Side-chain replacements in a minibinder against CsgC

The surface covered by the binder consisted mainly of β-strands from two distant stretches of the target's sequence, together with neighbouring loops. The target was the curli assembly protein CsgC from Paracoccaceae, and the binder was a 94-residue minibinder. All structures and effects on binding were computational predictions, not measurements.

Target sequence: MPSCAKLGTGVLAGLIAGTVACADDSPVSTIELTRLDGALRIEGFVSGGTGEATARLEIQHSGSGGNMTTRQARTLMLQQGARFSVASTQINFDTTSTLAVDLVVEAADGIVAHSQTRITREAD

Starting binder sequence: EEEEEEEEEEDYEMEFLYPEVANGKVYTGKVDFSPEAKAILRRALKLLLKGKDAKIKIKSGKNGEIKIKITMPDDDDEEYELEFKFKAKRKKKQ

Computed backbone of the complex, before any changes:
């Protein structure tokens, strides 16, 4: 009778604790656009998830000062409850500007989060 | 410019794309707003263009959920804060 108690107790306790701990969370990618005096701040963040991932932030901006493309990447060790900054960029943004922002988070098994926004001018 | 300039109507369009992530693949769709929400978004875009304090946050994750949070000032030094939530399901490409 001792063998059944060992197997049942160990497996059950581990399963219960593991199930609760494993019930959550894909990573979340966030793009923040904040208007500042004279500039637009563009920030990328990744929060949640676990394990290694690479976050890539691409910004395409066209405006009175010309065209700009930036690409920034960070390898992160994601943790539940943690938020990581990928990049923070400020651009001149005015009535002549267009903007595309793309944030991709990729882990070993592929893309796990993606945020994208665009501000475009319609042809008249 | 010799003539009084009318303020040009805003021809700007702001798009939010939310990927549905499945099996390491991304399927994207354009967020579609109601007319009332479009009006609010246009106001927020004008504030971004005019240099007023405004903030737009776009959050998305693996499960096809996207949140768009807009914070903008009101005439009385108060702030409006609006949040839109969408969830996409996996579809064939259009």
């Amino acid at each position: 009778m001792p063998s059944c108690a060992k197997l049942g107790t160990g497996v059950l306790a581990g399963l219960i604790a593991g199930t609760v701990a494993c019930a959550d969370d894909s990573p979340v990618s966030t793009i923040e656009l904040t208007r500042l005096d004279g500039a637009l701040r563009i920030e990328g963040f990744v929060s949640g998830g676990t394990g290694e991932a690479t976050a890539r932030l691409e910004i395409q901006h066209s405006g009175s000062g010309g065209n700009m493309t930036t690409r920034q990447a960070r390898t992160l060790m994601l943790q539940q409850g943690a938020r990581f900054s990928v990049a923070s960029t400020q651009i001149n943004f005015d009535t002549t500007s267009t903007l595309a922002v793309d944030l991709v988070v990729e882990a070993a098994d592929g893309i796990v989060a993606h945020s994208q926004t665009r501000i475009t001018r319609e042809a008249d | 410019e010799e003539e009084e300039e009318e303020e040009e109507e805003e021809d700007y369009e702001m798009e939010f794309l939310y990927p549905e992530v499945a099996n390491g693949k991304v399927y994207t769709g354009k967020v579609d707003f109601s007319p009332e929400a479009k009006a609010i978004l246009r106001r927020a875009l004008k504030l971004l263009l005019k240099g007023k304090d405004a903030k737009i946050k776009i959050k998305s994750g693996k499960n096809g959920e996207i949140k768009i949070k807009i914070t903008m000032p009101d005439d009385d030094d108060e702030e409006y804060e609006l949040e839109f939530k969408f969830k996409a399901k996996r579809k064939k490409k259009q």

In the starting model, binder strand 1 paired with the target's Q116 to T120 stretch and binder strand 3 with its S29 to R35 stretch, while helix 2 laid leucines against target F93 and I119. Each variant was made from the best design so far, called the template.

The binder was first modified through K57R, in strand 3, and its predicted affinity held steady. The lysine had lain against target E32 and formed a salt bridge with it. Arginine kept both interactions and reached target T30, but also approached the positive target R83, which may have offset any gain. The replacement was not kept.

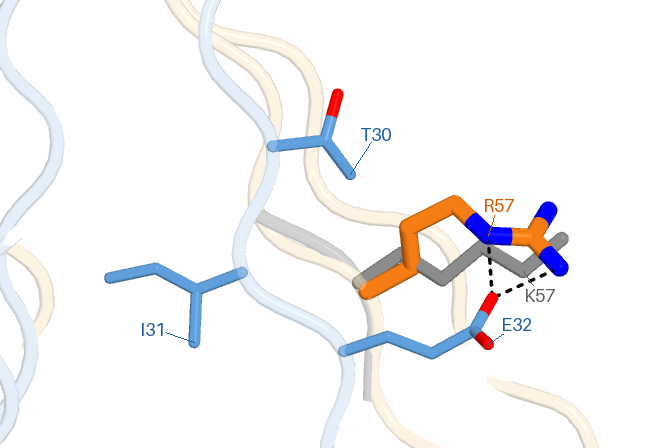
K57R beside target T30, I31 and E32, with the old side chain in gray, the new one in orange and target residues in blue. Dashes in these pictures mark polar contacts in a single prediction; the text counts only contacts that most of the models share.

I58H+S60K, applied to strand 3, yielded a looser predicted binder and was discarded. Binder I58 had rested on target I31 and T117, while S60 hydrogen-bonded to target S29, H114 and S115. The variant could not be placed reliably, so its contacts were unknown. A polar ring in a hydrophobic site or a long chain in place of serine could each have been responsible.

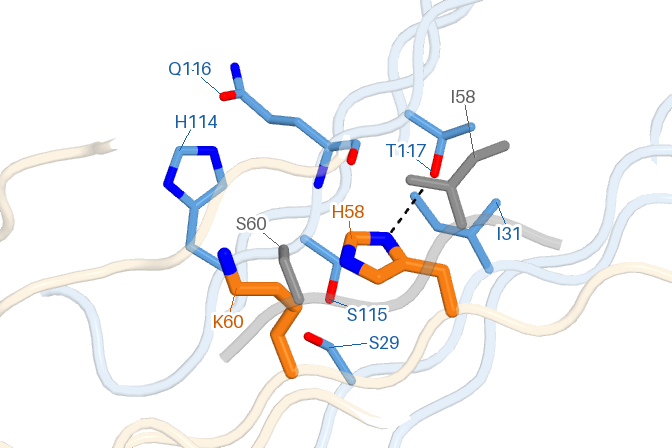
I58H+S60K with target S29, I31, H114, S115 and T117.

With P19L+S60W, the binder's affinity was expected to fall, and the template stood. P19, in binder strand 1, had touched target H114, but no dependable arrangement emerged for the new residues. This pair and the preceding one both enlarged binder S60, suggesting limited room there, although neither isolated that change.

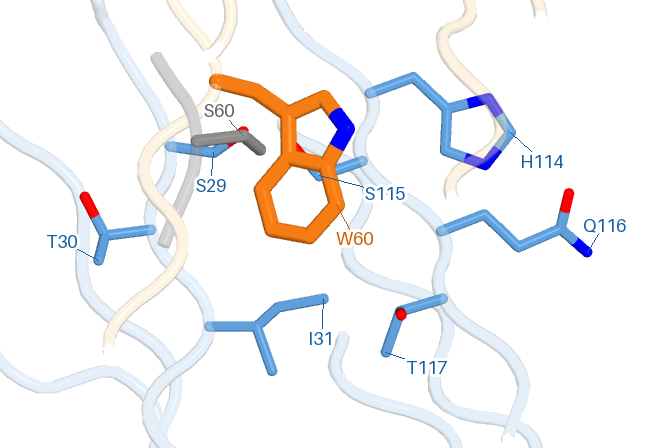
S60W with target S29 to I31 and H114 to T117.

Y12E, in binder strand 1, left predicted binding about as it was and was not adopted. The tyrosine had contacted target T95, I119 and R121, hydrogen-bonding to R121 and the T95 backbone. Glutamate exchanged all this for a salt bridge with R121, which apparently compensated for the lost ring.

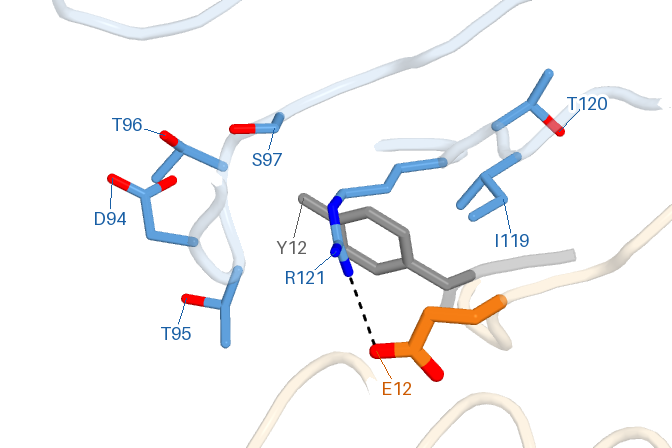
Y12E with target T95, I119 and R121.

Helix 1 was modified through D11K, and computed affinity rose. The aspartate had lain against target E122 and shared a backbone hydrogen bond with it. Lysine showed neither contact in this model and sat near the like-charged target R121, so the contacts did not explain the gain. A positive charge may have suited the target's acidic tail, which includes E122 and D124. This variant became the template.

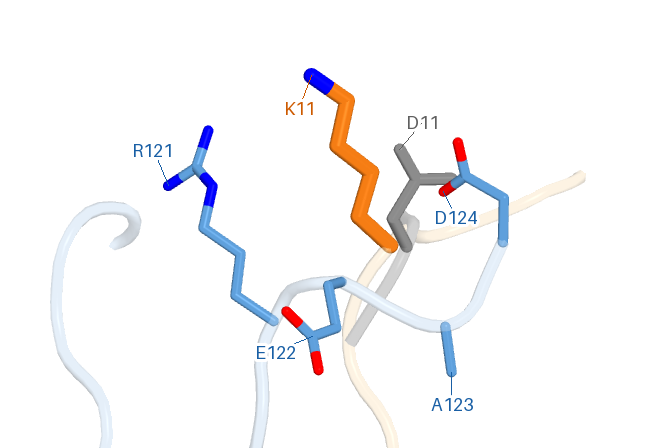
D11K with target R121, E122, A123 and D124.

K52W, applied to a binder loop, gave weaker predicted binding and was dropped. The lysine had only grazed target R35, and the tryptophan variant had no trustworthy placement on the target. The contacts therefore left the cause open.

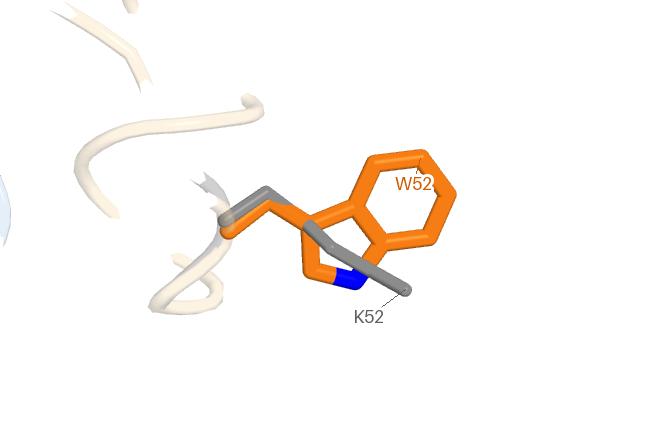
K52W, with no target residue near enough to be drawn.

When the binder carried E15R, its modelled affinity fell, so glutamate was retained. Both residues at this strand 1 position made the same backbone hydrogen bonds with target T117 and R118. With the pairing intact, charge was the likelier cause, since a positive side chain had replaced a negative one beside target R118.

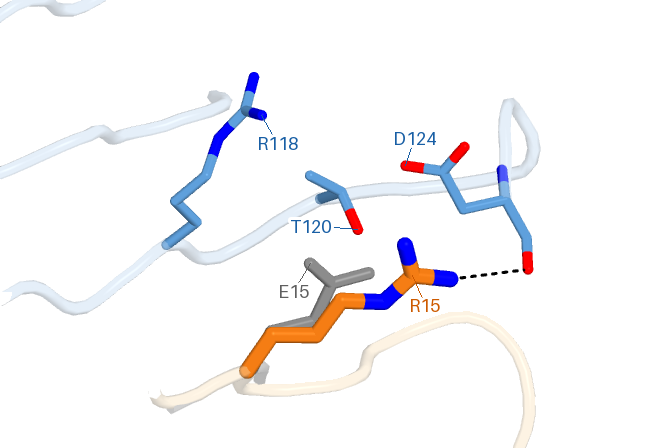
E15R with target R118, T120 and D124.

A54V, in binder strand 3, strengthened predicted binding and joined D11K in the template. The backbone hydrogen bond to target R35 persisted. Elsewhere, binder L48 gained contact with target F93, and binder K55 lost contact with target T34. Valine added no contact of its own, but this β-branched residue favours strands and may have steadied the binder's fold.

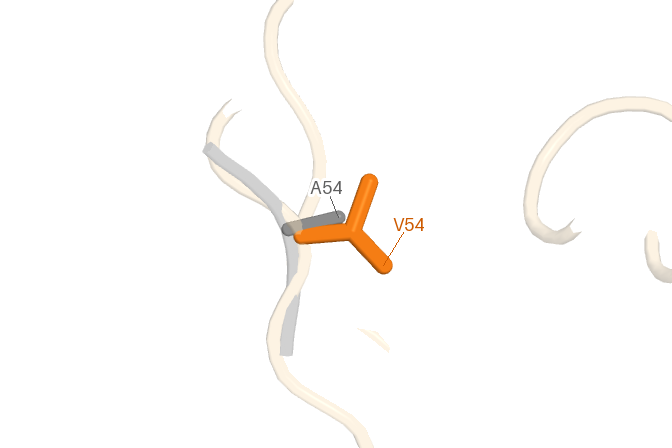
A54V, with no target residue close enough to appear.

Strand 3 was next altered through K55D+K57R, and predicted affinity declined. Binder K55 had formed a salt bridge with target E32. Aspartate hydrogen-bonded to target T34 but set a negative charge against E32, while R57 formed a salt bridge with that glutamate. Because K57R alone had been neutral on an earlier template, repulsion from D55 was the more plausible cause. The pair was set aside.

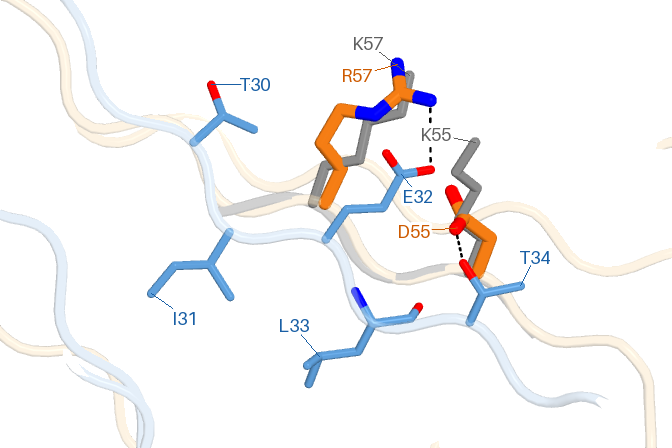
K55D+K57R with target T30, E32 and T34.

G61R, applied to the loop after strand 3, yielded a binder predicted to match the template. Glycine had made only glancing contact with target P27, V112 and A113. Arginine reached target V28 and formed a salt bridge with target D24, but the cost of ordering a long side chain may have cancelled the benefit. Glycine stayed.

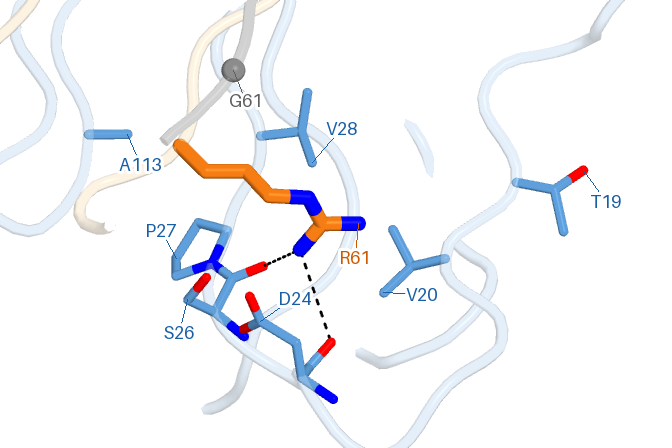
G61R with target D24, P27, V28 and A113.

With K11N in helix 1, affinity was expected to drop, and lysine was kept. In the current template, binder K11 shared a backbone hydrogen bond with target E122, as did the asparagine. Removing the like charge near target R121 thus brought no net benefit, consistent with the acidic tail preferring a positive neighbour.

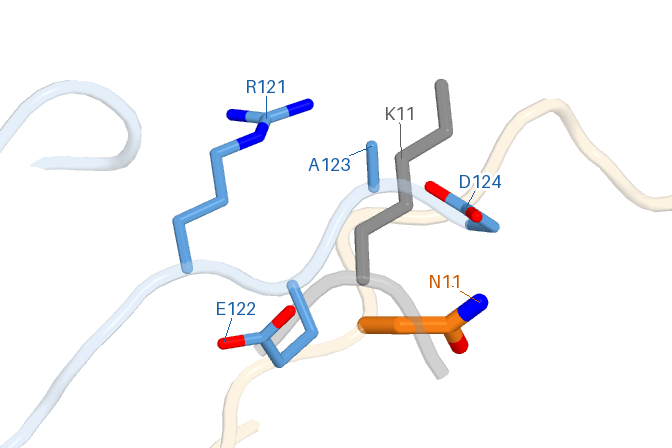
K11N with target R121 to D124.

P19N+I58M, in binder strands 1 and 3, weakened computed binding and was not carried forward. Asparagine lay against target H114, which the proline had only brushed in this template. Methionine preserved the backbone pairing with target I31 but lost the isoleucine's packing against I31 and T117, and binder S60 lost a hydrogen bond to target S115. The lost packing was a reasonable explanation, though the two replacements were not separated.

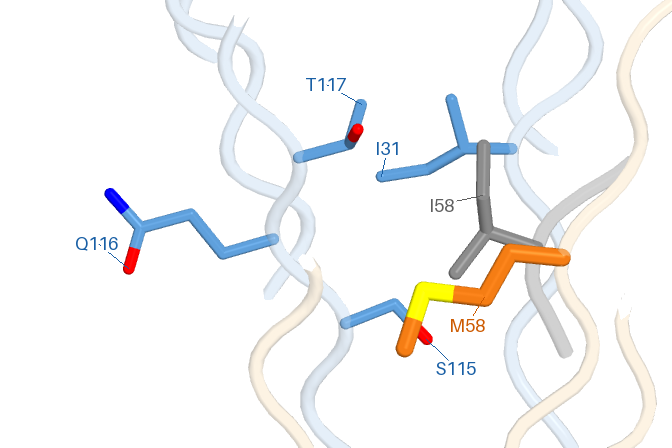
I58M with target I31, S115, Q116 and T117.

The loop before strand 3 was modified through D53P, and predicted affinity increased. Both residues only skimmed target R35, although binder V26 regained a contact with target I111. Proline may have stiffened the entry to the strand, an indirect effect that the contacts could not confirm. D53P entered the template.

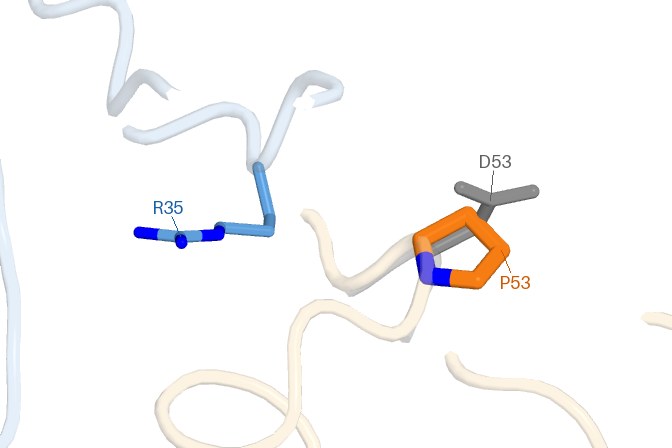
D53P with target R35.

L17F+P19F, applied to strand 1, yielded a far tighter predicted binder, and both replacements were kept. F17 lacked the leucine's backbone hydrogen bond to target Q116 but lay across both Q116 and R118. F19 covered target I111 as well as H114, which the proline had already touched. Binder G61 gained a backbone hydrogen bond with target H114, and binder E8 a salt bridge with target R121, while binder V26, L49 and S60 each gave up an interaction. The broad rings probably covered this face of the target more fully, but neither could be credited alone.

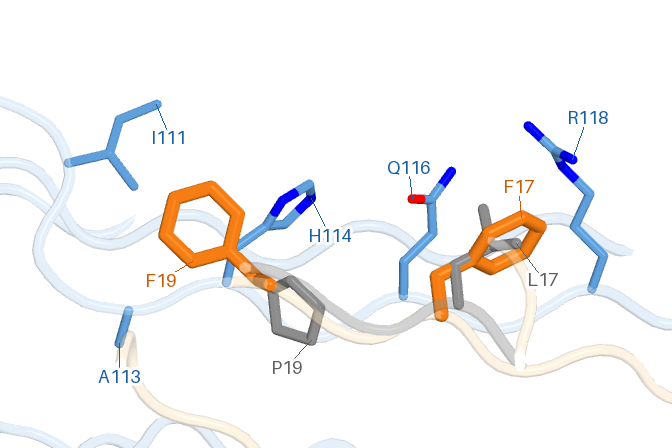
L17F+P19F with target I111, H114, Q116 and R118.

When strand 3 carried K55F, modelled affinity held steady, and the template was unchanged. Phenylalanine traded the salt bridge with target E32 for packing against E32 and T34. Position 55 therefore seemed not to need a positive charge, which supported repulsion as the earlier difficulty with aspartate.

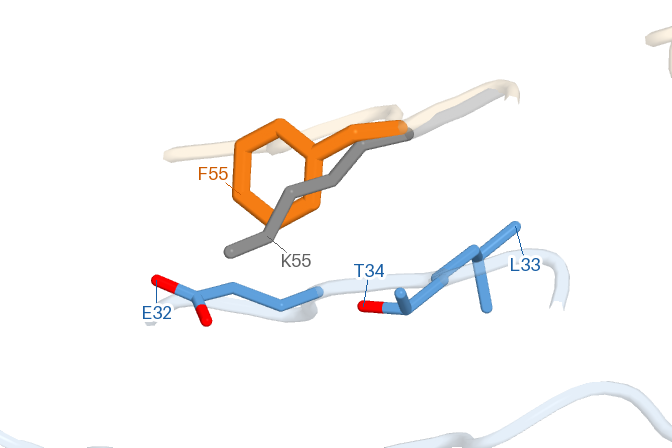
K55F with target E32, L33 and T34, the old binder overlaid on the new pose.

K57R, repeated in the current template, left predicted binding much the same and was again passed over. Arginine maintained the salt bridge with target E32 and shifted its packing to target T30. Either basic residue appeared to serve at this strand 3 position.

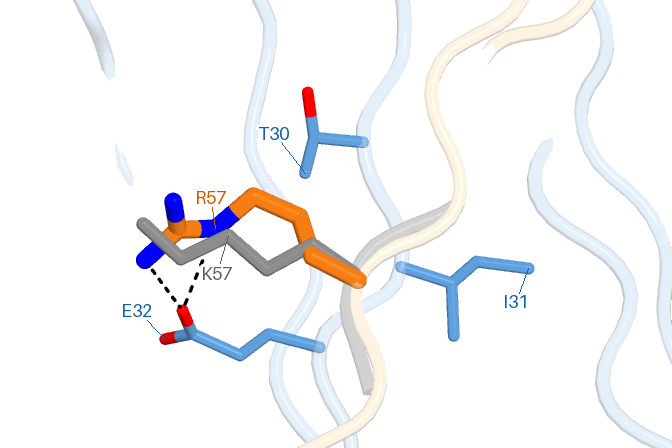
K57R with target T30, I31 and E32.

Strand 1 was modified through F17P, and predicted affinity fell sharply. Proline still touched target Q116 but no longer reached R118, and the backbone hydrogen bond between binder G61 and target H114 disappeared. Besides removing the aromatic ring, proline restricts the backbone and lacks an amide hydrogen, so it probably disturbed the strand. Phenylalanine was retained.

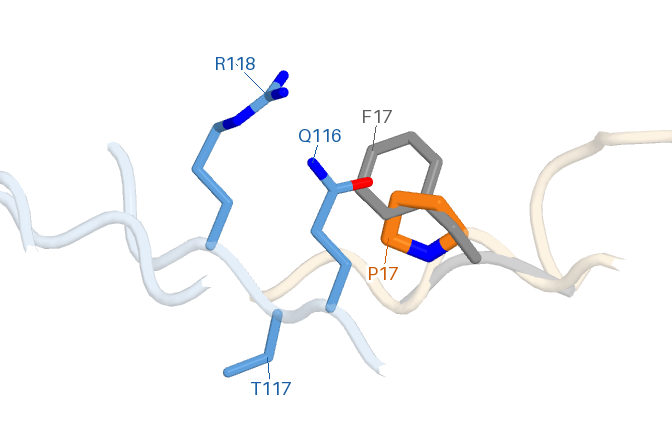
F17P with target Q116, T117 and R118.

The best design overall carried D11K+L17F+P19F+D53P+A54V. It was predicted to bind far better than the starting binder, and its interface was modelled with confidence.

Final binder sequence: EEEEEEEEEEKYEMEFFYFEVANGKVYTGKVDFSPEAKAILRRALKLLLKGKPVKIKIKSGKNGEIKIKITMPDDDDEEYELEFKFKAKRKKKQ

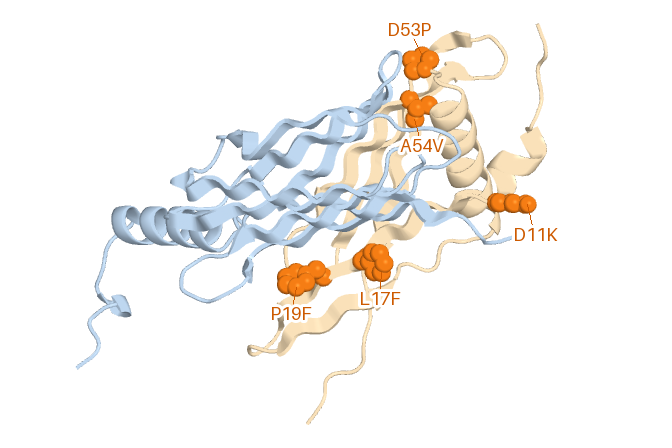
The whole final complex, with the target in pale blue, the binder in pale orange and side chains that differ from the start as orange spheres.

Taken together, the predictions favoured a binder that paired its backbone with both target stretches, through positions 13 and 15 on one side and 54, 56, 58 and 60 on the other, with helix 2 leucines covering target F93 and I119. The largest gain came from phenylalanines introduced together at binder positions 17 and 19, over target I111, H114, Q116 and R118. Lysine was preferred at binder position 11 and glutamate at 15, and in the final model they formed salt bridges with target D124 and R118, respectively. Proline at 53 and valine at 54 also helped, probably by shaping the binder itself.

There was latitude at binder positions 12 (tyrosine or glutamate), 55 (lysine or phenylalanine), 57 (lysine or arginine) and 61 (glycine or arginine). The predictions disfavoured proline at 17 most strongly, along with asparagine at 11, arginine at 15 and tryptophan at 52. On the less direct evidence of paired replacements, they also favoured keeping isoleucine at 58 and a small serine at 60, and avoiding an acidic residue at 55 opposite target E32.